The target is vacuolar protein sorting-associated protein 2-like protein 1, from Mesangiospermae.

Target sequence: MSFLFGQKKSPAELLRENKRMLDKSIREIERERQGLQNQEKKLIAEIKKTAKQGQMGAVKVMAKDLIRTRHQITKFYALKSQLQGVSLRIQTLKSTQAMGEAMKGVTKAMGQMNRQMKPTSFAEDYARV

Starting minibinder: MTREERKKRIKKRAKRLRKIAAELVKQFKALVELLKNEDLDDSEKEGIQELLLELLRVIISIIAFRKEIAEEVEEDE

This is the structural model for those sequences.
């Protein structure tokens, strides 16, 4: 019976592993934000050049892409900030307070998220984009 | 930038967001399994529950963000 689980990791070990992977995800998000910022700079230069050439139809499309790029930069920054907060809370976990009934909501949301995150459904939605 | 280059960048970004979401879901599940540990006191369990809520909010945000990116590509078609 017990052989199925092998060596049990301590709560402290699990938290350290979780924080390490979370910090890796934070770095990946920041890398995406920096790439988008570089893309924004290039797009601004392209818009100026294209406008001087009188190609205002193309400028209109580029301006839409610029707005979307700036919005995405903001989204990545917000995600980074949120995850940094989670990472800090892992460090201070033993000093937290009671949260009672919130667990019922978490359980329900987790079930919905698992169905939404199954590889086939998620892959089918966006694999071709 | 060409239309094909833009589509390639968007697909790559969406794939990275999916990967990040999948990793966060794994972390969420690990924290749920930690709640089953009988060695945790009530304060520790409640702290993990708060952490789960914050992490869930981020996961939902990433999924919505990826969907938004995909819809933007379709609008430009």
């Amino acid at each position: 019976m017990s052989f199925l689980f092998g060596q049990k990791k301590s709560p402290a070990e699990l938290l350290r592993e979780n924080k390490r992977m979370l910090d890796k995800s934070i770095r990946e998000i920041e890398r995406e934000r920096q790439g988008l910022q570089n893309q924004e700079k290039k797009l601004i230069a392209e818009i100026k050049k294209t406008a001087k050439q009188g190609q205002m139809g193309a400028v209109k499309v580029m301006a839409k892409d610029l707005i979307r790029t700036r919005h995405q930069i903001t989204k990545f920054y917000a995600l980074k900030s949120q995850l940094q907060g989670v990472s800090l809370r892992i460090q201070t976990l033993k000093s937290t307070q009671a949260m009672g009934e919130a667990m019922k909501g978490v359980t329900k949301a987790m079930g919905q998220m698992n169905r939404q995150m199954k590889p086939t459904s998620f892959a089918e939605d966006y694999a071709r984009v | 930038m060409t239309r094909e280059e833009r589509k390639k960048r968007i697909k790559k970004r969406a794939k990275r967001l999916r990967k990040i979401a999948a990793e966060l879901v794994k972390q969420f599940k690990a924290l749920v399994e930690l709640l089953k540990n009988e060695d945790l006191d009530d304060s520790e369990k409640e702290g993990i529950q708060e952490l789960l809520l914050e992490l869930l909010r981020v996961i939902i945000s990433i999924i919505a963000f990826r969907k938004e990116i995909a819809e933007e590509v379709e609008e430009d078609e």

All structures and binding effects described here are computed predictions, not measurements.

## Variant 1: Leu34Tyr

For the Leu34Tyr variant, predicted binding strength shrank. Leu34, on the binder's first helix, had rested against the target's Pro11, Leu14 and Leu15. Tyrosine kept Pro11 and Leu14 and added a hydrogen bond to the backbone of target Lys9, but gave up Leu15. This nonpolar patch probably suited a branched leucine better than a long, flat ring. The starting design remained the reference, the best design so far.

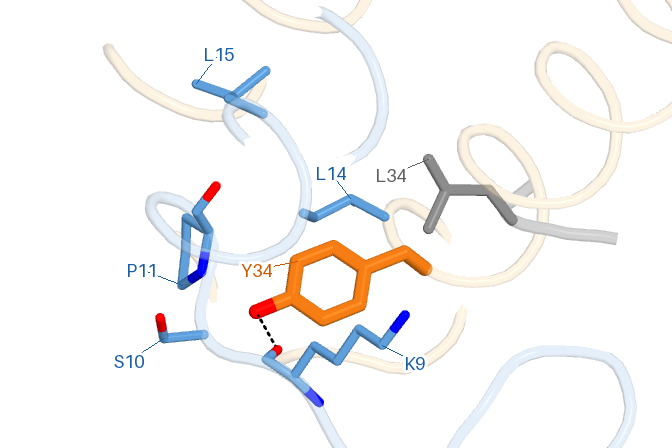
Leu34Tyr near target Lys9, Pro11, Leu14 and Leu15, with the old side chain in gray, the new one in orange and target residues in blue. Here and below, any dashes link polar atoms that lie close in one sampled model; the text counts only contacts that most of the models share.

## Variant 2: Ile59Tyr

With Ile59Tyr in place, the binder was predicted to bind more loosely. Ile59, on the binder's second helix, had touched target Met113, whereas tyrosine found no lasting partner. The binder moved, and its Leu24 and Ile63 lost target Leu83 and Gln116, respectively. The larger ring may have been hard to accommodate, and the mutation was dropped.

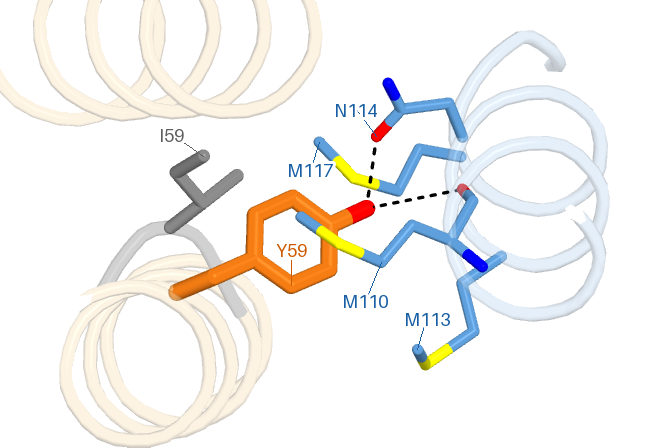
Ile59Tyr with target Met110, Met113, Asn114 and Met117.

## Variant 3: Phe65Pro

The Phe65Pro variant's predicted grip was far looser than before. Phe65, on the binder's second helix, had lain against the target's Gln72, Lys75, Phe76 and Leu79. With proline, the binder could not be placed reliably. Proline offers much less surface and cannot donate a helical backbone hydrogen bond, so lost packing and a distorted helix were both plausible causes. Phe65 stayed.

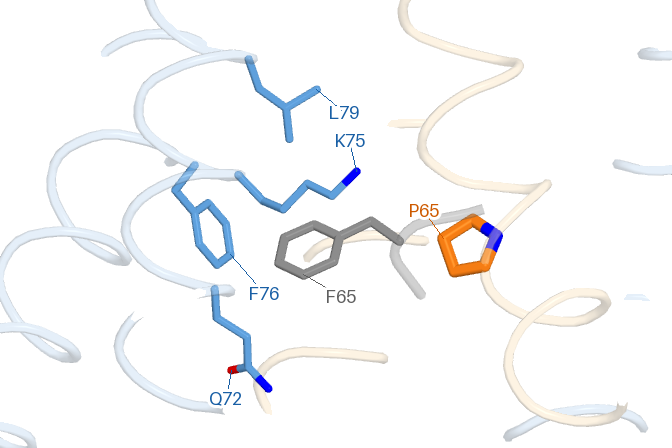
Phe65Pro laid onto the earlier design's pose, with target Gln72, Lys75, Phe76 and Leu79.

## Variant 4: Arg16Lys

If I had to sum up the prediction for Arg16Lys in a word, it'd be neutral. Arg16, on the binder's first helix, had formed a salt bridge with target Glu32. Lysine still touched Glu32 but lacked the bridge. Keeping a positive charge near the carboxylate may have been enough. The reference was unchanged.

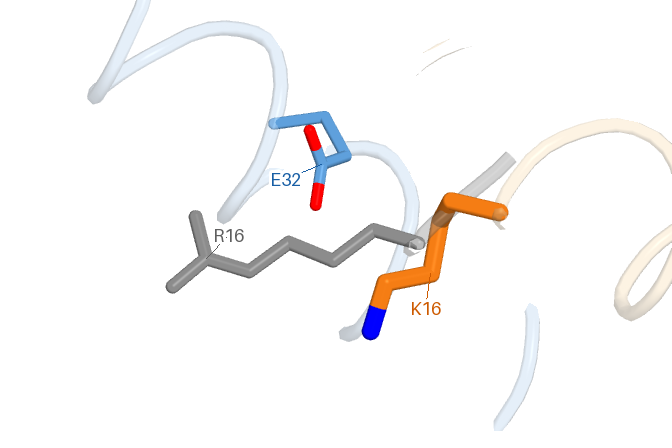
Arg16Lys beside target Glu32.

## Variant 5: Glu54Phe

Predicted binding weakened for the Glu54Phe variant. The mutation, on the binder's second helix, traded a salt bridge with target Arg89 for packing against Gln82, Gly85, Val86 and Arg89. The binder resettled, gaining some contacts elsewhere while its Gln27, Phe28 and Leu31 each lost ground. The added nonpolar surface apparently did not repay the lost charge pair and the rearrangement, so Glu54 stayed.

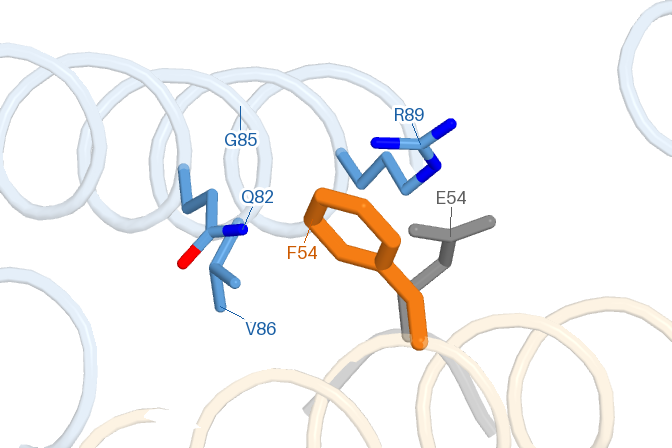
Glu54Phe with target Gln82, Gly85, Val86 and Arg89, the old binder laid onto the new pose.

## Variant 6: Ile62Ala

Once Ile62Ala was introduced, the binder was predicted to bind more tightly. Alanine, on the binder's second helix, still reached target Leu79, as isoleucine had. The binder shifted and its Gln27 gained a hydrogen bond to target Asn18, although its Leu17, Phe28 and Ile63 lost contacts. A smaller side chain that favors helices may have let the surfaces settle together more comfortably. This variant became the reference.

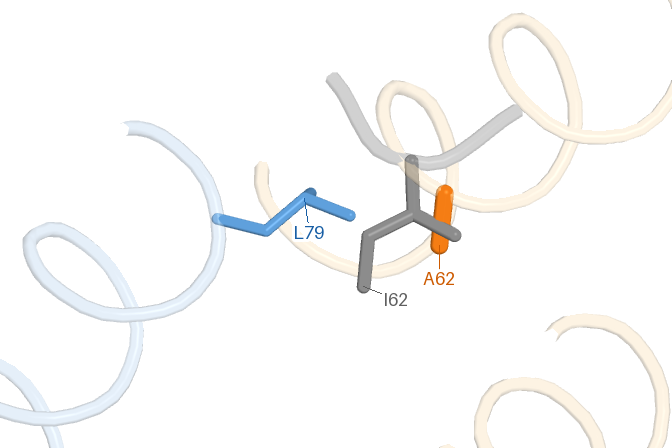
Ile62Ala beside target Leu79.

## Variant 7: Arg16Gln

The Arg16Gln variant's modelled grip was looser than the reference's. Glutamine stayed against target Glu32 without a salt bridge, and the binder moved. Lysine had also lacked the bridge yet was tolerated, which suggested that the positive charge was what mattered, though the two were tried on different references. Arg16 was retained.

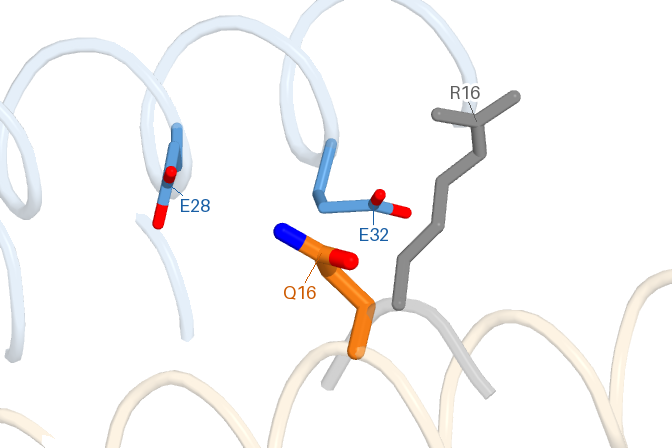
Arg16Gln with target Glu28 and Glu32.

## Variant 8: Leu53Met

In a word, the prediction for Leu53Met was neutral. In the reference, Leu53 on the binder's second helix only grazed target Val106 and Ala109. Methionine made no persistent contact, and the binder shifted. There was probably little to lose in exchanging nonpolar residues at such a marginal position. The mutation was not carried forward.

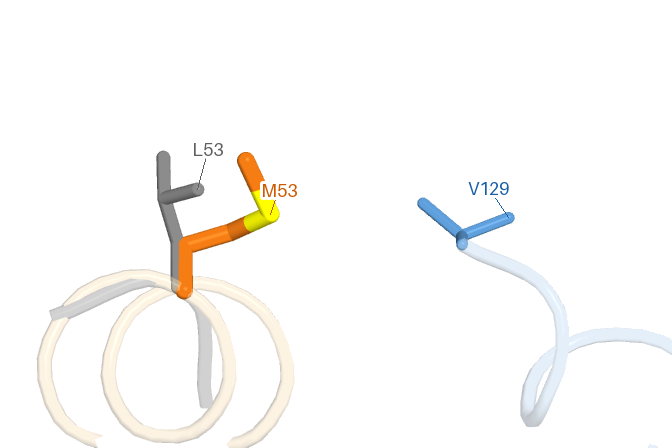
Leu53Met with target Val129, the old binder laid onto the new pose.

## Variant 9: Leu34Tyr on the Ile62Ala reference

For Leu34Tyr on this background, predicted binding strength fell again. Tyrosine once more kept target Pro11 and Leu14 and lost Leu15. This time the binder moved and no hydrogen bond to target Lys9 formed. Losing Leu15 was common to both attempts, supporting the idea that leucine's shape fit this patch better. Leu34 stayed.

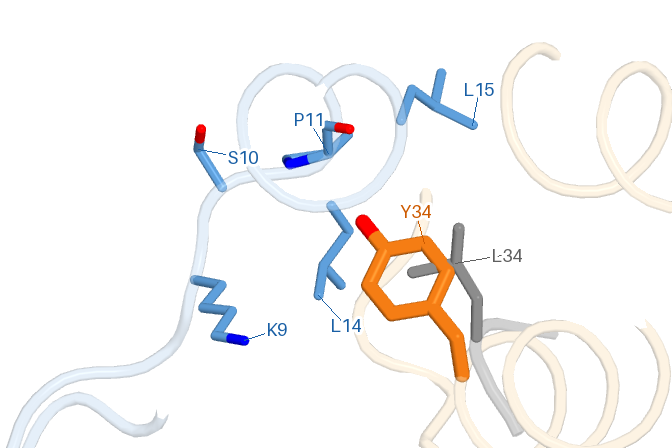
Leu34Tyr with target Lys9, Pro11, Leu14 and Leu15.

## Variant 10: Gln27Tyr

With Gln27Tyr, the binder was expected to bind far more loosely. Gln27, on the binder's first helix, had hydrogen-bonded to target Asn18 and nestled against Met21 and Leu22. The tyrosine variant gave no trustworthy binding arrangement. A rigid ring probably could not replace a slim, flexible amide that served both polar and nonpolar neighbors. The reference stood.

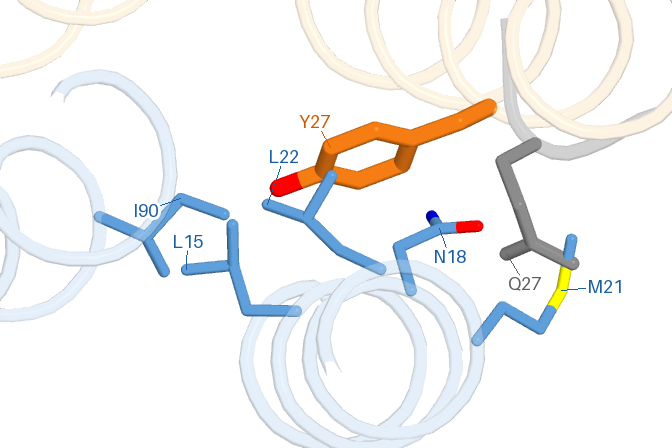
Gln27Tyr with target Leu15, Asn18, Met21, Leu22 and Ile90.

## Variant 11: Leu51Val

The Leu51Val variant's predicted grip was tighter than before. Leu51, on the binder's second helix, had contacted the target's Val86, Arg89 and Ile90. Valine kept Arg89 and Ile90 and released Val86 as the binder repositioned. The contacts alone did not explain the gain, but a shorter side chain may have eased crowding. The new reference was Leu51Val/Ile62Ala.

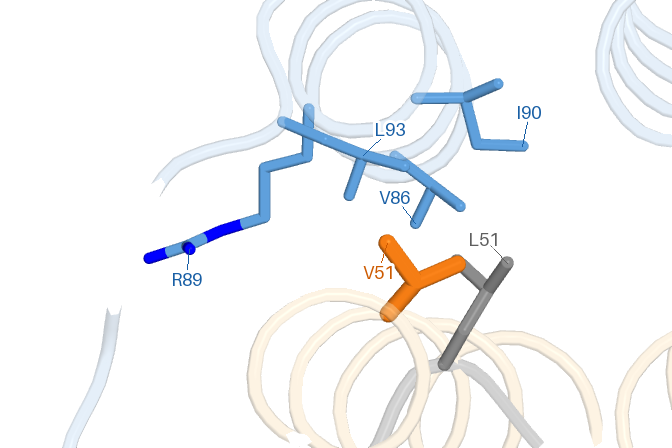
Leu51Val with target Val86, Arg89, Ile90 and Leu93.

## Variant 12: Leu52Phe

Summed up briefly, the prediction for Leu52Phe was much worse. Both side chains, on the binder's second helix, touched target Val106. Elsewhere, binder Gln27 and Ile69 even gained packing against target Asn18 and Gln72, respectively. These contacts did not account for the large drop, and strain from the bulkier ring is only a guess. Leu52 was kept.

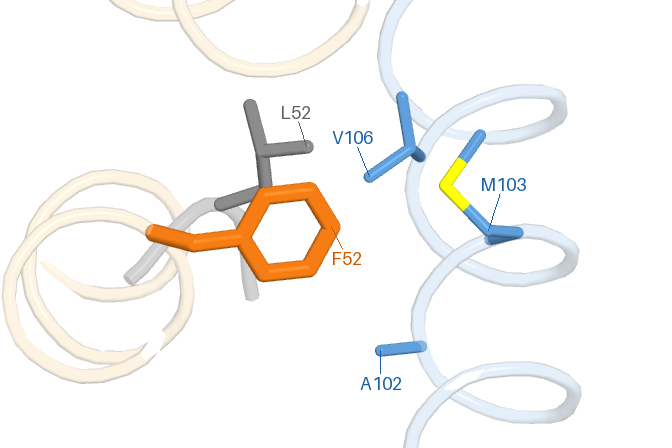
Leu52Phe with target Ala102, Met103 and Val106.

## Variant 13: Arg13Gln

For the Arg13Gln variant, computed binding strength declined. Arg13, on the binder's first helix, had lain along target Leu36 and Phe76 while hydrogen-bonding to Gln39 and Gln72. Glutamine merely brushed the target's Glu32, Leu36 and Gln72. It was probably too short to combine packing and hydrogen bonding as arginine had, and it was not adopted.

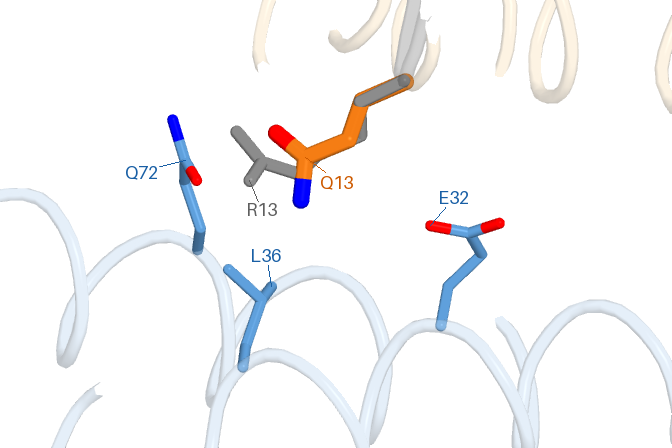
Arg13Gln with target Glu32, Leu36 and Gln72, the old binder laid onto the new pose.

## Variant 14: Ile20Arg

Once Ile20Arg was made, the binder was predicted to bind much more loosely. Ile20, on the binder's first helix, had sat against target Glu28 and Ile29. Arginine reached target Ser25 and formed a salt bridge with Glu28, but left Ile29, and binder Gln27 lost a hydrogen bond to target Asn18. The new charge pair seemed a poor trade for those interactions. Ile20 stayed.

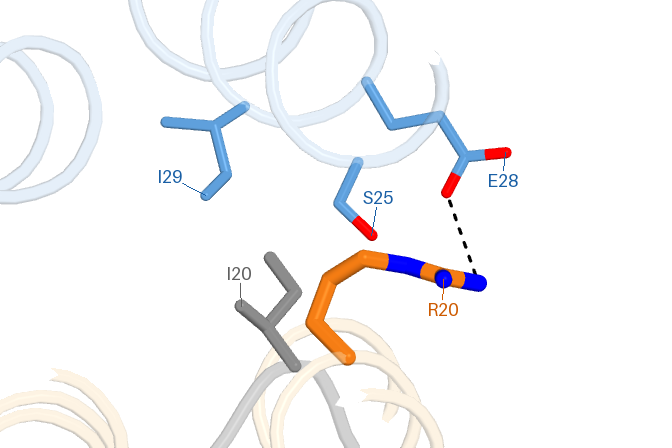
Ile20Arg with target Ser25, Glu28 and Ile29.

## Variant 15: Lys29Gln

The Lys29Gln variant's predicted grip was about as tight as before. Lys29, on the binder's first helix, had touched target Met110. Glutamine held no regular contact, and the binder shifted. The lysine, which had no charge partner on the target, apparently contributed little. The reference did not change.

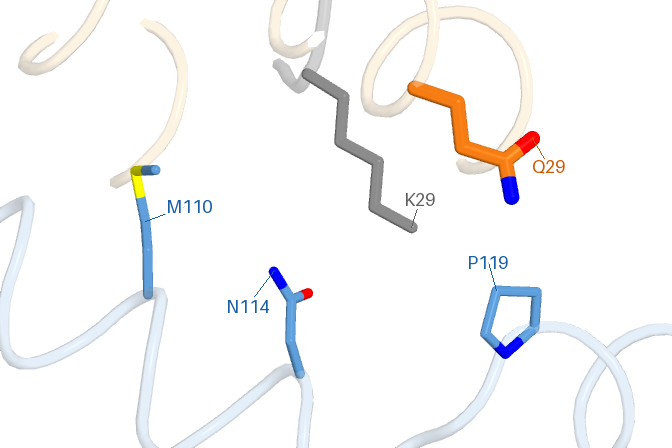
Lys29Gln with target Met110, Asn114 and Pro119.

## Variant 16: Leu55Trp

My short verdict on the Leu55Trp prediction would be far worse. Leu55, on the binder's second helix, had only skimmed target Leu22, Leu83 and Val86. Tryptophan pressed against the target's Asn18, Val86 and Ile90, but the binder moved, and its Gln27, Leu31 and Leu34 lost target Leu22, Asn18 and Leu15, respectively. The large ring may have acted as a wedge, prying the first helix away. The mutation was discarded.

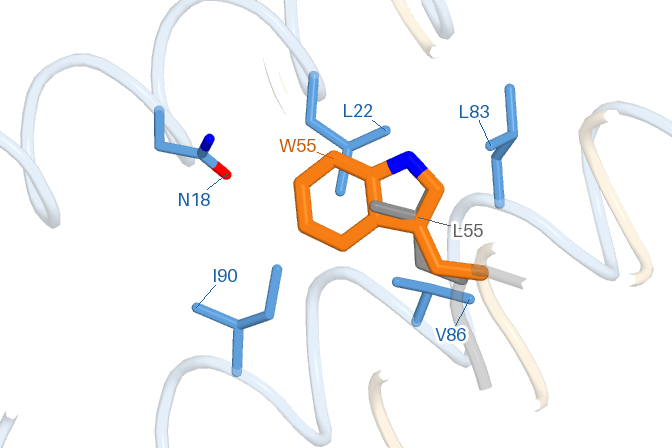
Leu55Trp with target Asn18, Leu22, Leu83, Val86 and Ile90.

## Variant 17: Glu44Val

For the Glu44Val variant, predicted binding strength grew. Glu44, near the start of the binder's second helix, had had no stable partner on the target. Valine tucked against the target's Leu93, Thr96 and Gln97. As the binder adjusted, its loop joined in, with Asp39 meeting target Pro11 and Asp41 hydrogen-bonding through the backbone to target Gln97. A compact nonpolar group likely suited this partly hydrophobic surface better than a carboxylate. The mutation was kept.

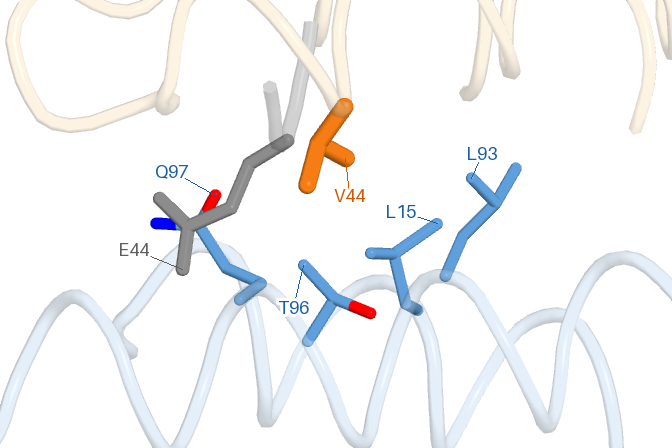
Glu44Val with target Leu15, Leu93, Thr96 and Gln97.

## The resulting design

The best design overall was Glu44Val/Leu51Val/Ile62Ala. It was predicted to bind far better than the starting design, with a confidently modelled interface.

Final sequence: MTREERKKRIKKRAKRLRKIAAELVKQFKALVELLKNEDLDDSVKEGIQEVLLELLRVIISAIAFRKEIAEEVEEDE

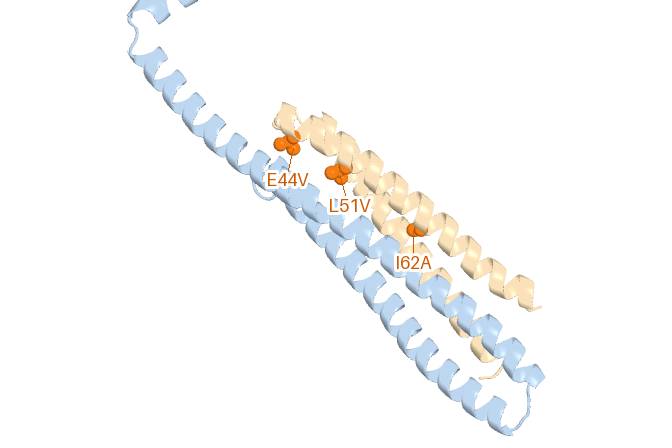
The whole final complex, with the target in pale blue, the binder in pale orange and the side chains that differ from the start as orange spheres.

## What this target wants

On the binder's first helix, the predictions favored a long arginine at 13, reaching target Gln39 and Gln72, and a positive charge at 16, facing target Glu32. They also favored isoleucine at 20 against target Ile29, glutamine at 27 beside target Asn18, and leucine at 34 on the target's Pro11, Leu14 and Leu15.

On the second helix, they favored small nonpolar side chains: valine at 44 by target Leu93, valine at 51 by target Ile90, and alanine at 62 by target Leu79. Binder Glu54 paired with target Arg89, and binder Phe65 covered the patch around target Phe76, though only proline was tried in its place. Binder Glu75 and Asp76 formed salt bridges with target Arg68 but went untested. Binder positions 29 and 53 each tolerated a conservative change.

The predictions disfavored proline at binder position 65, arginine at 20, and glutamine at 13 or 16. Most consistently, they disfavored new aromatic rings, which weakened modelled binding at 27, 34, 52, 54, 55 and 59, even where they added contacts.